# Tuning a minibinder against a DUF1330 protein

The starting design is a helical minibinder of 88 residues, and its target is a DUF1330 domain-containing protein from a Rhodospirillaceae bacterium. Every structure and every effect on binding described here comes from a computer model, with nothing measured.

Target sequence: MACGYYVVELDVKHPEMMPRYRELIGPTLATFEGDVLAASENITHLEGEPAPLSRAVIIRFPSAEQAVAWFRSDDYAEALSIRDKACISRSYVVEGM

Starting binder: MEELYRALEEAYEEFARPMEGDPESRREVEELLRALREGRYRSGEEILARIEELKEINRRRPQSAWHAEVYDDLLDLMAYRVRKVAAQ

The binder's first helix lays Glu14, Phe15 and Pro18 against a target helix bearing Met18, Pro19 and Arg22. Its third helix reaches a target loop, pairing Lys55 with target Glu41 and resting Arg59 on target Asn42.

Its fourth helix runs across the site. Ala65 sits on a target strand, Trp66 covers target Ile25, Gly26 and Val36, and Leu77 and Tyr80 meet target Pro15 and Glu16. Between them, binder Glu69, Asp72, Asp73 and Asp76 face the target's Arg22, Arg55 and Glu41.

Each candidate is made from, and compared with, the working design, meaning the best so far. Substitutions always refer to the binder.

## Asp73Ser

Q: What does Asp73Ser do in the fourth helix?

A: Predicted binding is much weaker. Asp73 touches target Met18 and forms salt bridges with target Arg22 and Arg55. With serine, the model cannot place the binder confidently, perhaps because a neutral hydroxyl cannot balance the arginines.

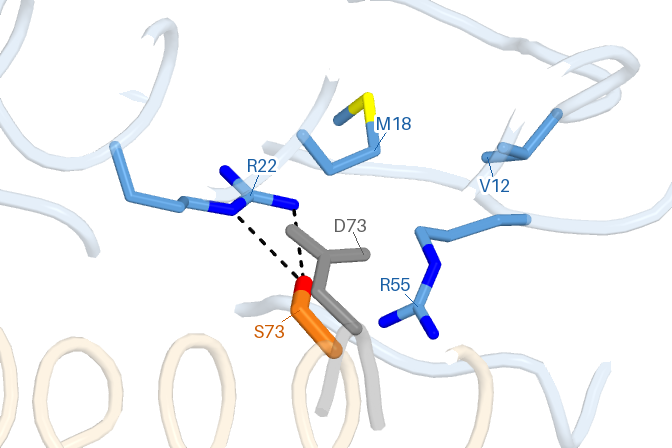
Asp73Ser beside target Met18, Arg22 and Arg55, with the old side chain gray, the new one orange and target residues blue. Each close-up shows one of several predicted models, with close polar atoms joined by dashes; the description keeps to bonds found in a majority of the models.

## Phe15His

Q: How does Phe15His fare in the first helix?

A: It greatly weakens predicted binding. Phe15 lies against target Met18, Pro19 and Arg22, whereas the histidine candidate has no reliable placement. A smaller, more polar ring probably suits this largely nonpolar patch less well.

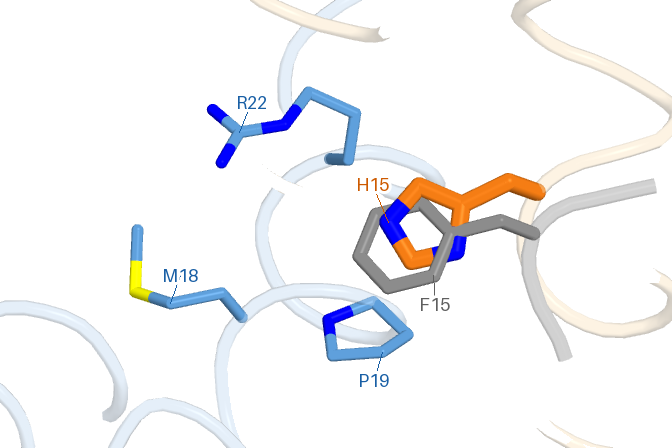
Phe15His with target Met18, Pro19 and Arg22.

## Glu69Trp and Leu77Met

Q: What follows from Glu69Trp with Leu77Met?

A: Much weaker binding is predicted, with no dependable arrangement of the complex. Glu69 pairs with target Arg22 and Arg55 beside target Ala39, while Leu77 touches target Pro15, Glu16 and Pro19. Tryptophan may crowd the arginines, though methionine could also contribute.

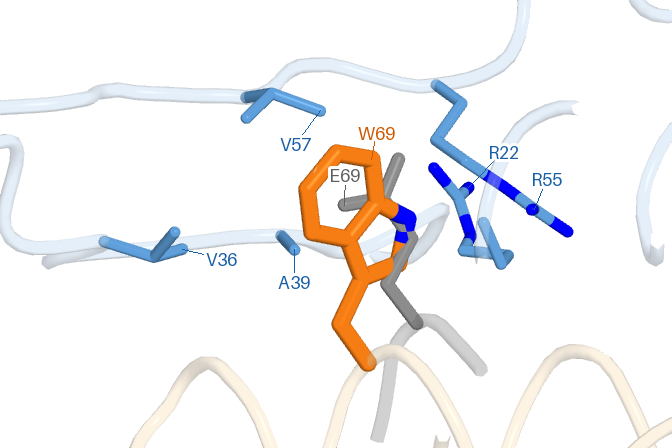
Glu69Trp near target Arg22, Ala39 and Arg55.

## Ala65Asp and Leu77Glu

Q: How do Ala65Asp and Leu77Glu affect the design?

A: Predicted binding becomes far weaker, and the binder's position is uncertain. Ala65 rests on target Val36, Ala38 and Ala39, and Leu77 lies by target Glu16. One new charge would face a nonpolar strand and the other a like charge, so either could be responsible.

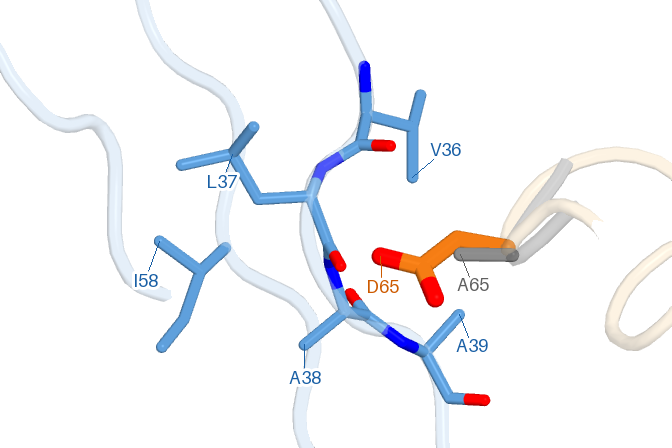
Ala65Asp laid onto the earlier design's pose, near target Val36, Ala38 and Ala39.

## Pro18Asn and Asp73Gln

Q: What comes of pairing Pro18Asn with Asp73Gln?

A: The pair gives much weaker predicted binding and no trustworthy complex. Binder Pro18 normally leans on target Arg22. Glutamine, like serine, removes the charge that position 73 offers the target's arginines, a plausible cause that cannot be separated from the proline change.

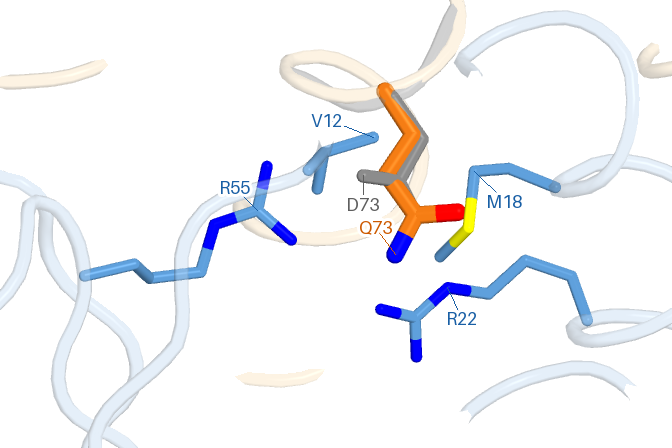
Asp73Gln laid onto the earlier design's pose, near target Met18, Arg22 and Arg55.

## Arg59Gln

Q: What does Arg59Gln do in the third helix?

A: Predicted binding is stronger, and this candidate becomes the working design. Arginine only rests against target Asn42, whereas glutamine hydrogen-bonds to target Ser40 and the backbone of target Glu41. Its shorter side chain ends in an amide that both donates and accepts hydrogen bonds, which seems to suit the loop's edge.

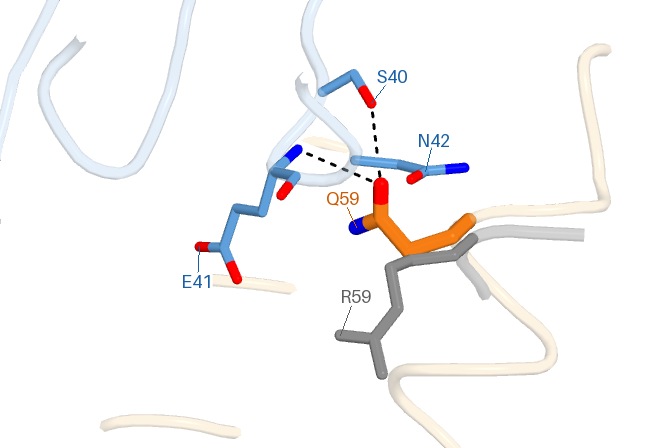
Arg59Gln with target Ser40, Glu41 and Asn42.

## Ala65Val and Trp66Ile

Q: How does the binder respond to Ala65Val with Trp66Ile?

A: Its predicted binding is much weaker. In the working design, Ala65 touches target Val36 and Ala38, and Trp66 spans target Ile25, Gly26, Leu29 and Val36. Both replacements reach only Val36. Nonpolar character alone appears insufficient: valine may sit too tall, or isoleucine may lack a ring's breadth.

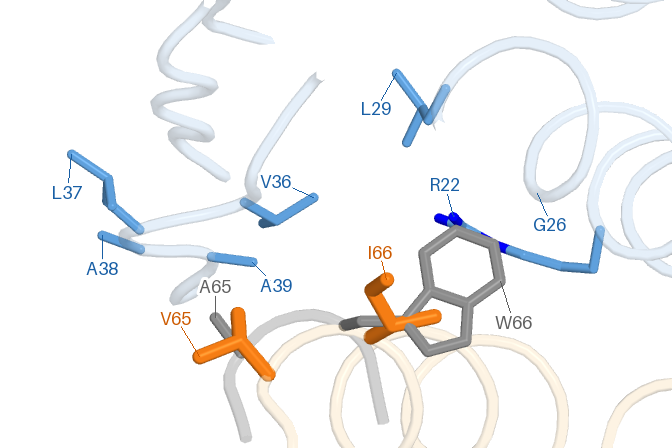
Ala65Val and Trp66Ile near target Gly26, Leu29, Val36 and Ala38.

## Glu69Tyr and Asp73Gln

Q: What about Glu69Tyr together with Asp73Gln?

A: Far weaker binding is predicted, and the model settles on no clear placement. Both original acids pair with target Arg22 and Arg55, and neither replacement can form a salt bridge. Tyrosine also adds bulk, so charge loss and crowding are both possible causes.

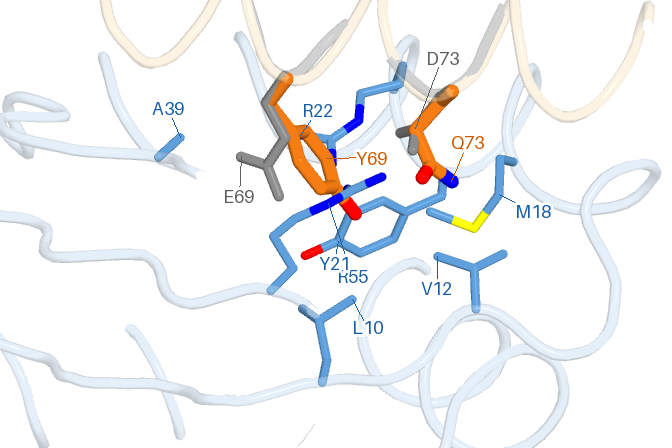
Glu69Tyr and Asp73Gln laid onto the earlier design's pose, near target Arg22, Ala39 and Arg55.

## Glu69Asp

Q: What is the effect of Glu69Asp?

A: Predicted binding is essentially unchanged, so the working design keeps glutamate. Aspartate preserves both salt bridges to the target's arginines and adds a backbone hydrogen bond to Arg22, while packing less against target Arg55. Either length of acid seems acceptable here.

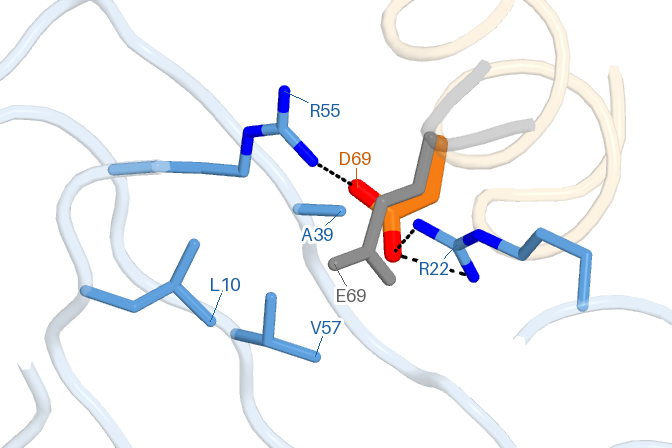
Glu69Asp with target Arg22, Ala39 and Arg55.

## Glu69Gly and Asp72Gln

Q: How does Glu69Gly with Asp72Gln turn out?

A: Stronger binding is predicted, and both substitutions join the working design. Gly69 gives up the salt bridges to target Arg22 and Arg55 but makes a backbone hydrogen bond to Arg22. Asp72 sat close to the like-charged target Glu41, whereas neutral Gln72 packs against it and target Arg55. Binder Ala65 also gains target Leu37, while binder Lys55 loses its bridge to Glu41.

Relief of repulsion may explain the gain, though neither substitution is tested alone. An acid at 69 is evidently dispensable in this setting.

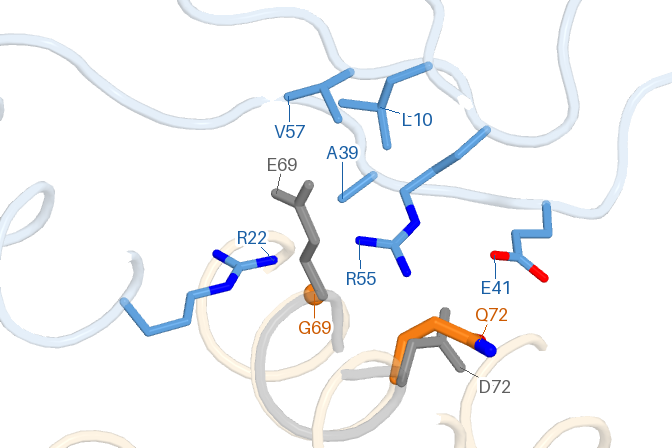
Glu69Gly and Asp72Gln near target Arg22, Glu41 and Arg55.

## Glu14Tyr and Asp73Met

Q: What happens with Glu14Tyr and Asp73Met?

A: Predicted binding is far weaker, leaving the complex ill defined. Glu14 touches only target Pro19, while Asp73 still bridges target Arg22 and Arg55. Uncharged methionine is the likelier cause, given the serine result, but tyrosine's share is unknown.

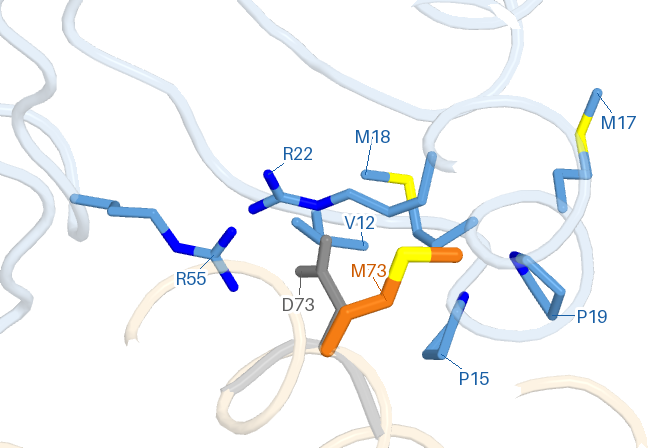
Asp73Met laid onto the earlier design's pose, near target Met18, Arg22 and Arg55.

## Ala65Gly and Val70Lys

Q: Where do Ala65Gly and Val70Lys leave the design?

A: They leave it with much weaker predicted binding and no convincing placement. Ala65 now touches target Val36, Leu37 and Ala38, and Val70 touches target Arg22. Glycine removes a packing methyl group and can loosen a helix, while lysine would put positive charge beside arginine. Either might matter.

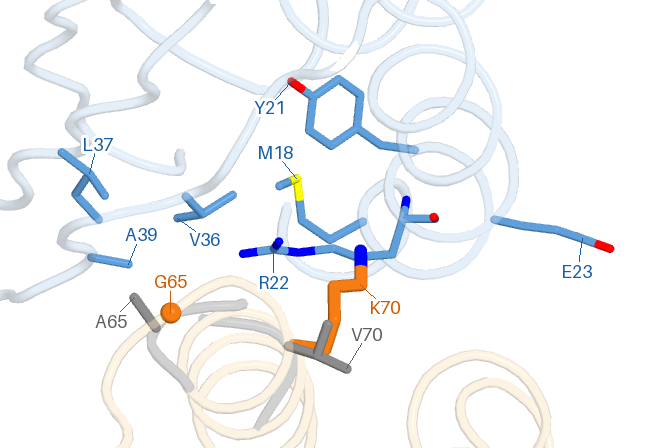
Ala65Gly and Val70Lys laid onto the earlier design's pose, near target Arg22, Val36 and Leu37.

## Phe15Ile

Q: What does Phe15Ile change?

A: It weakens predicted binding. Phenylalanine reaches target Met18 and Pro19, but isoleucine keeps only Pro19. New contacts, including a salt bridge from binder Arg17 to target Glu23, do not compensate. Together with histidine, this suggests a need for both reach and nonpolar character.

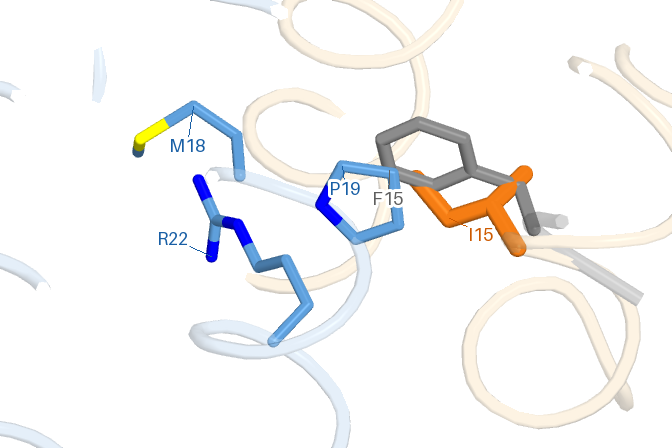
Phe15Ile with target Met18, Pro19 and Arg22.

## Trp66Phe and Asp76Asn

Q: What results from Trp66Phe with Asp76Asn?

A: Predicted binding grows stronger, and both are carried forward. Phe66 covers the same target patch as tryptophan: Ile25, Gly26, Leu29 and Val36. Asn76 gives up a salt bridge to target Arg55 but replaces a like-charge encounter with target Glu41 with a hydrogen bond. Binder Gln72 now bonds to Glu41 too. The contacts point toward the new amide, although the two substitutions are not separated.

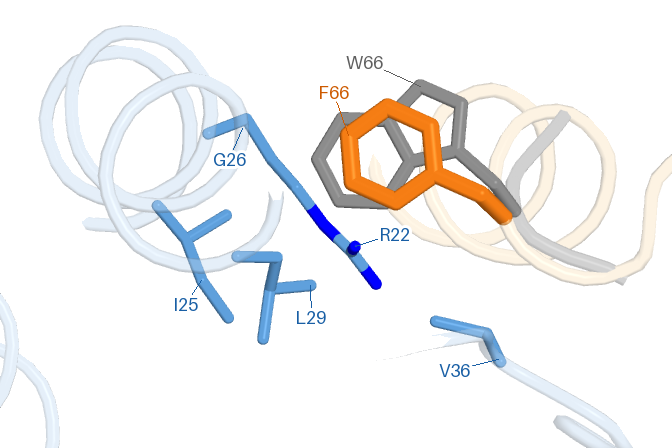
Trp66Phe with target Ile25, Gly26, Leu29 and Val36.

## Pro18Ile and Gln59Arg

Q: How do Pro18Ile and Gln59Arg fare together?

A: Weaker binding is predicted. Isoleucine touches target Arg22 and Glu23 as proline does, but arginine loses glutamine's hydrogen bonds along the target's Ser40 to Asn42. Binder Phe15 and Phe66 also slip off target Met18 and Ile25, respectively. Reversing the earlier gain at 59 is a likely cause, though isoleucine may contribute.

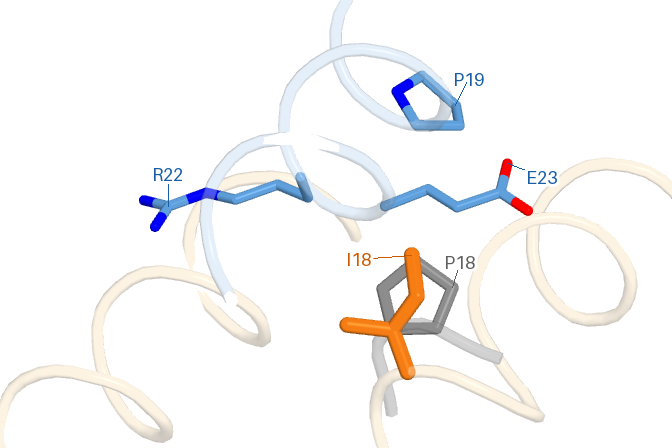
Pro18Ile near target Pro19, Arg22 and Glu23.

## Asp73Glu

Q: What is the outcome of Asp73Glu?

A: Predicted binding is weaker. Glutamate retains the salt bridges to target Arg22 and Arg55, and new bridges form elsewhere. However, binder Phe15 loses target Met18, Phe66 loses target Ile25, and Gln59 loses its bond to the target's Glu41 backbone. The longer side chain may nudge the binder out of its seat.

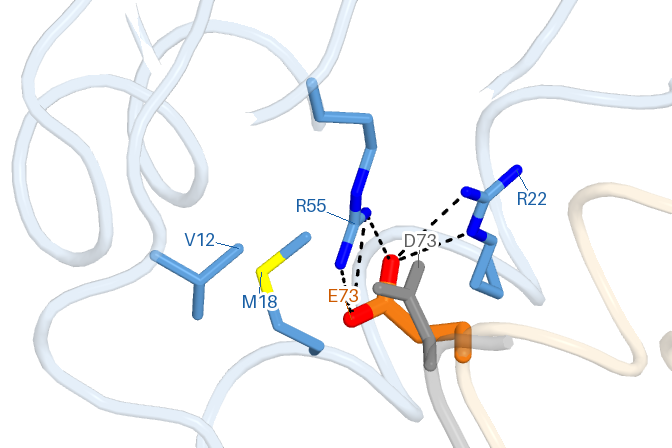
Asp73Glu with target Met18, Arg22 and Arg55.

## Glu14Ala

Q: How does Glu14Ala compare with the working design?

A: Predicted binding stays about the same, and the substitution is not kept. Alanine still touches target Pro19, suggesting that the acid adds little. Farther away, binder Gln72 trades target Glu41 for target Ala39 and Arg55, with no evident net effect.

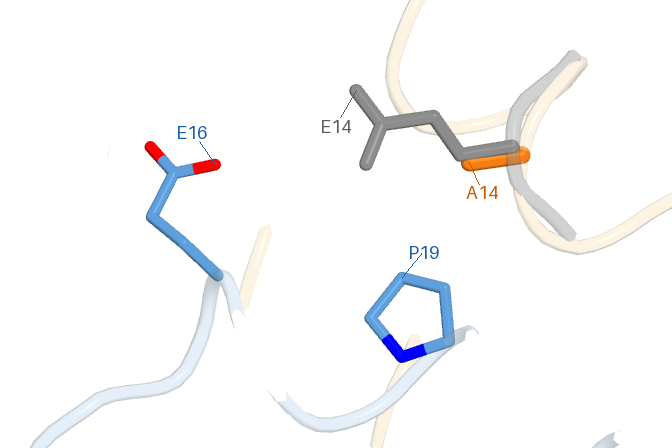
Glu14Ala with target Glu16 and Pro19.

## Glu14Asp and Phe15Asp

Q: What do Glu14Asp and Phe15Asp do together?

A: They make predicted binding much weaker. Asp14 keeps the contact with target Pro19. Asp15 gains a salt bridge to target Arg22 but loses target Met18, and binder Phe66 leaves target Ile25 and Leu29. Losing the ring is the probable cause, consistent with the other replacements at 15.

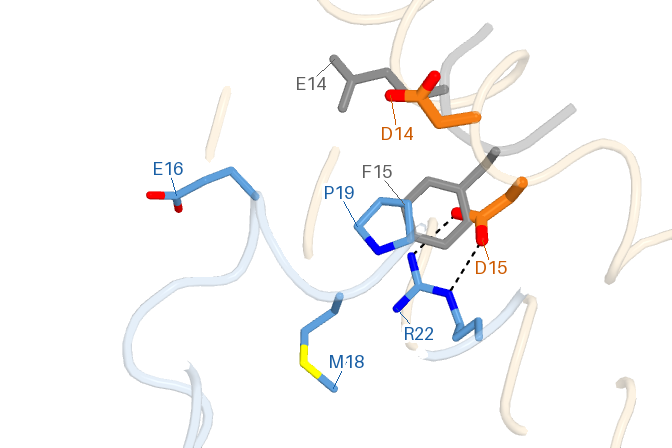
Glu14Asp and Phe15Asp near target Met18, Pro19 and Arg22.

## The resulting design

The best design carries Arg59Gln, Trp66Phe, Glu69Gly, Asp72Gln and Asp76Asn. Its predicted binding is much stronger than the starting design's, and its interface is modelled confidently.

Final binder: MEELYRALEEAYEEFARPMEGDPESRREVEELLRALREGRYRSGEEILARIEELKEINQRRPQSAFHAGVYQDLLNLMAYRVRKVAAQ

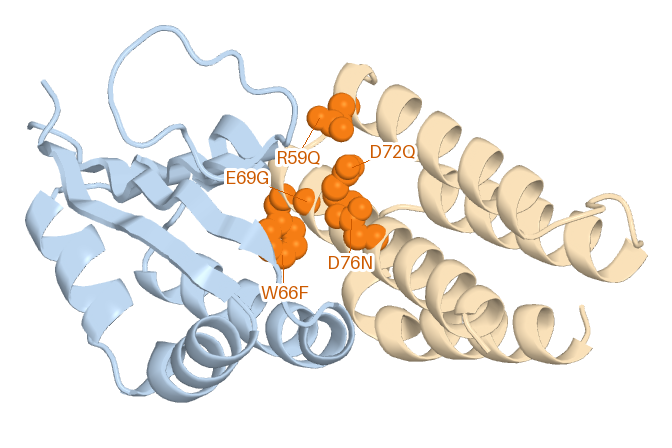
The whole final complex, with the target pale blue, the binder pale orange and side chains that differ from the start as orange spheres.

## What this target wants from a binder

The predictions favor aspartate at binder position 73, facing target Arg22 and Arg55. Even glutamate does less well there. Around the target's Ser40 to Asn42, they favor neutral amides: glutamine at 59 and, on evidence from paired substitutions, glutamine at 72 and asparagine at 76 in place of acids near target Glu41.

They also favor two aromatic contacts: phenylalanine at 15 against target Met18 and Pro19, and phenylalanine or tryptophan at 66 over target Ile25, Gly26, Leu29 and Val36. Alanine suits position 65 against the target strand, and 69 accepts an acid or, alongside Gln72, glycine. Position 14 tolerates alanine.

The predictions argue against removing the charge at 73 or the phenyl ring at 15. Less certainly, since these changes come only in pairs, they disfavor large rings at 69, lysine at 70 and acids at 65 or 77.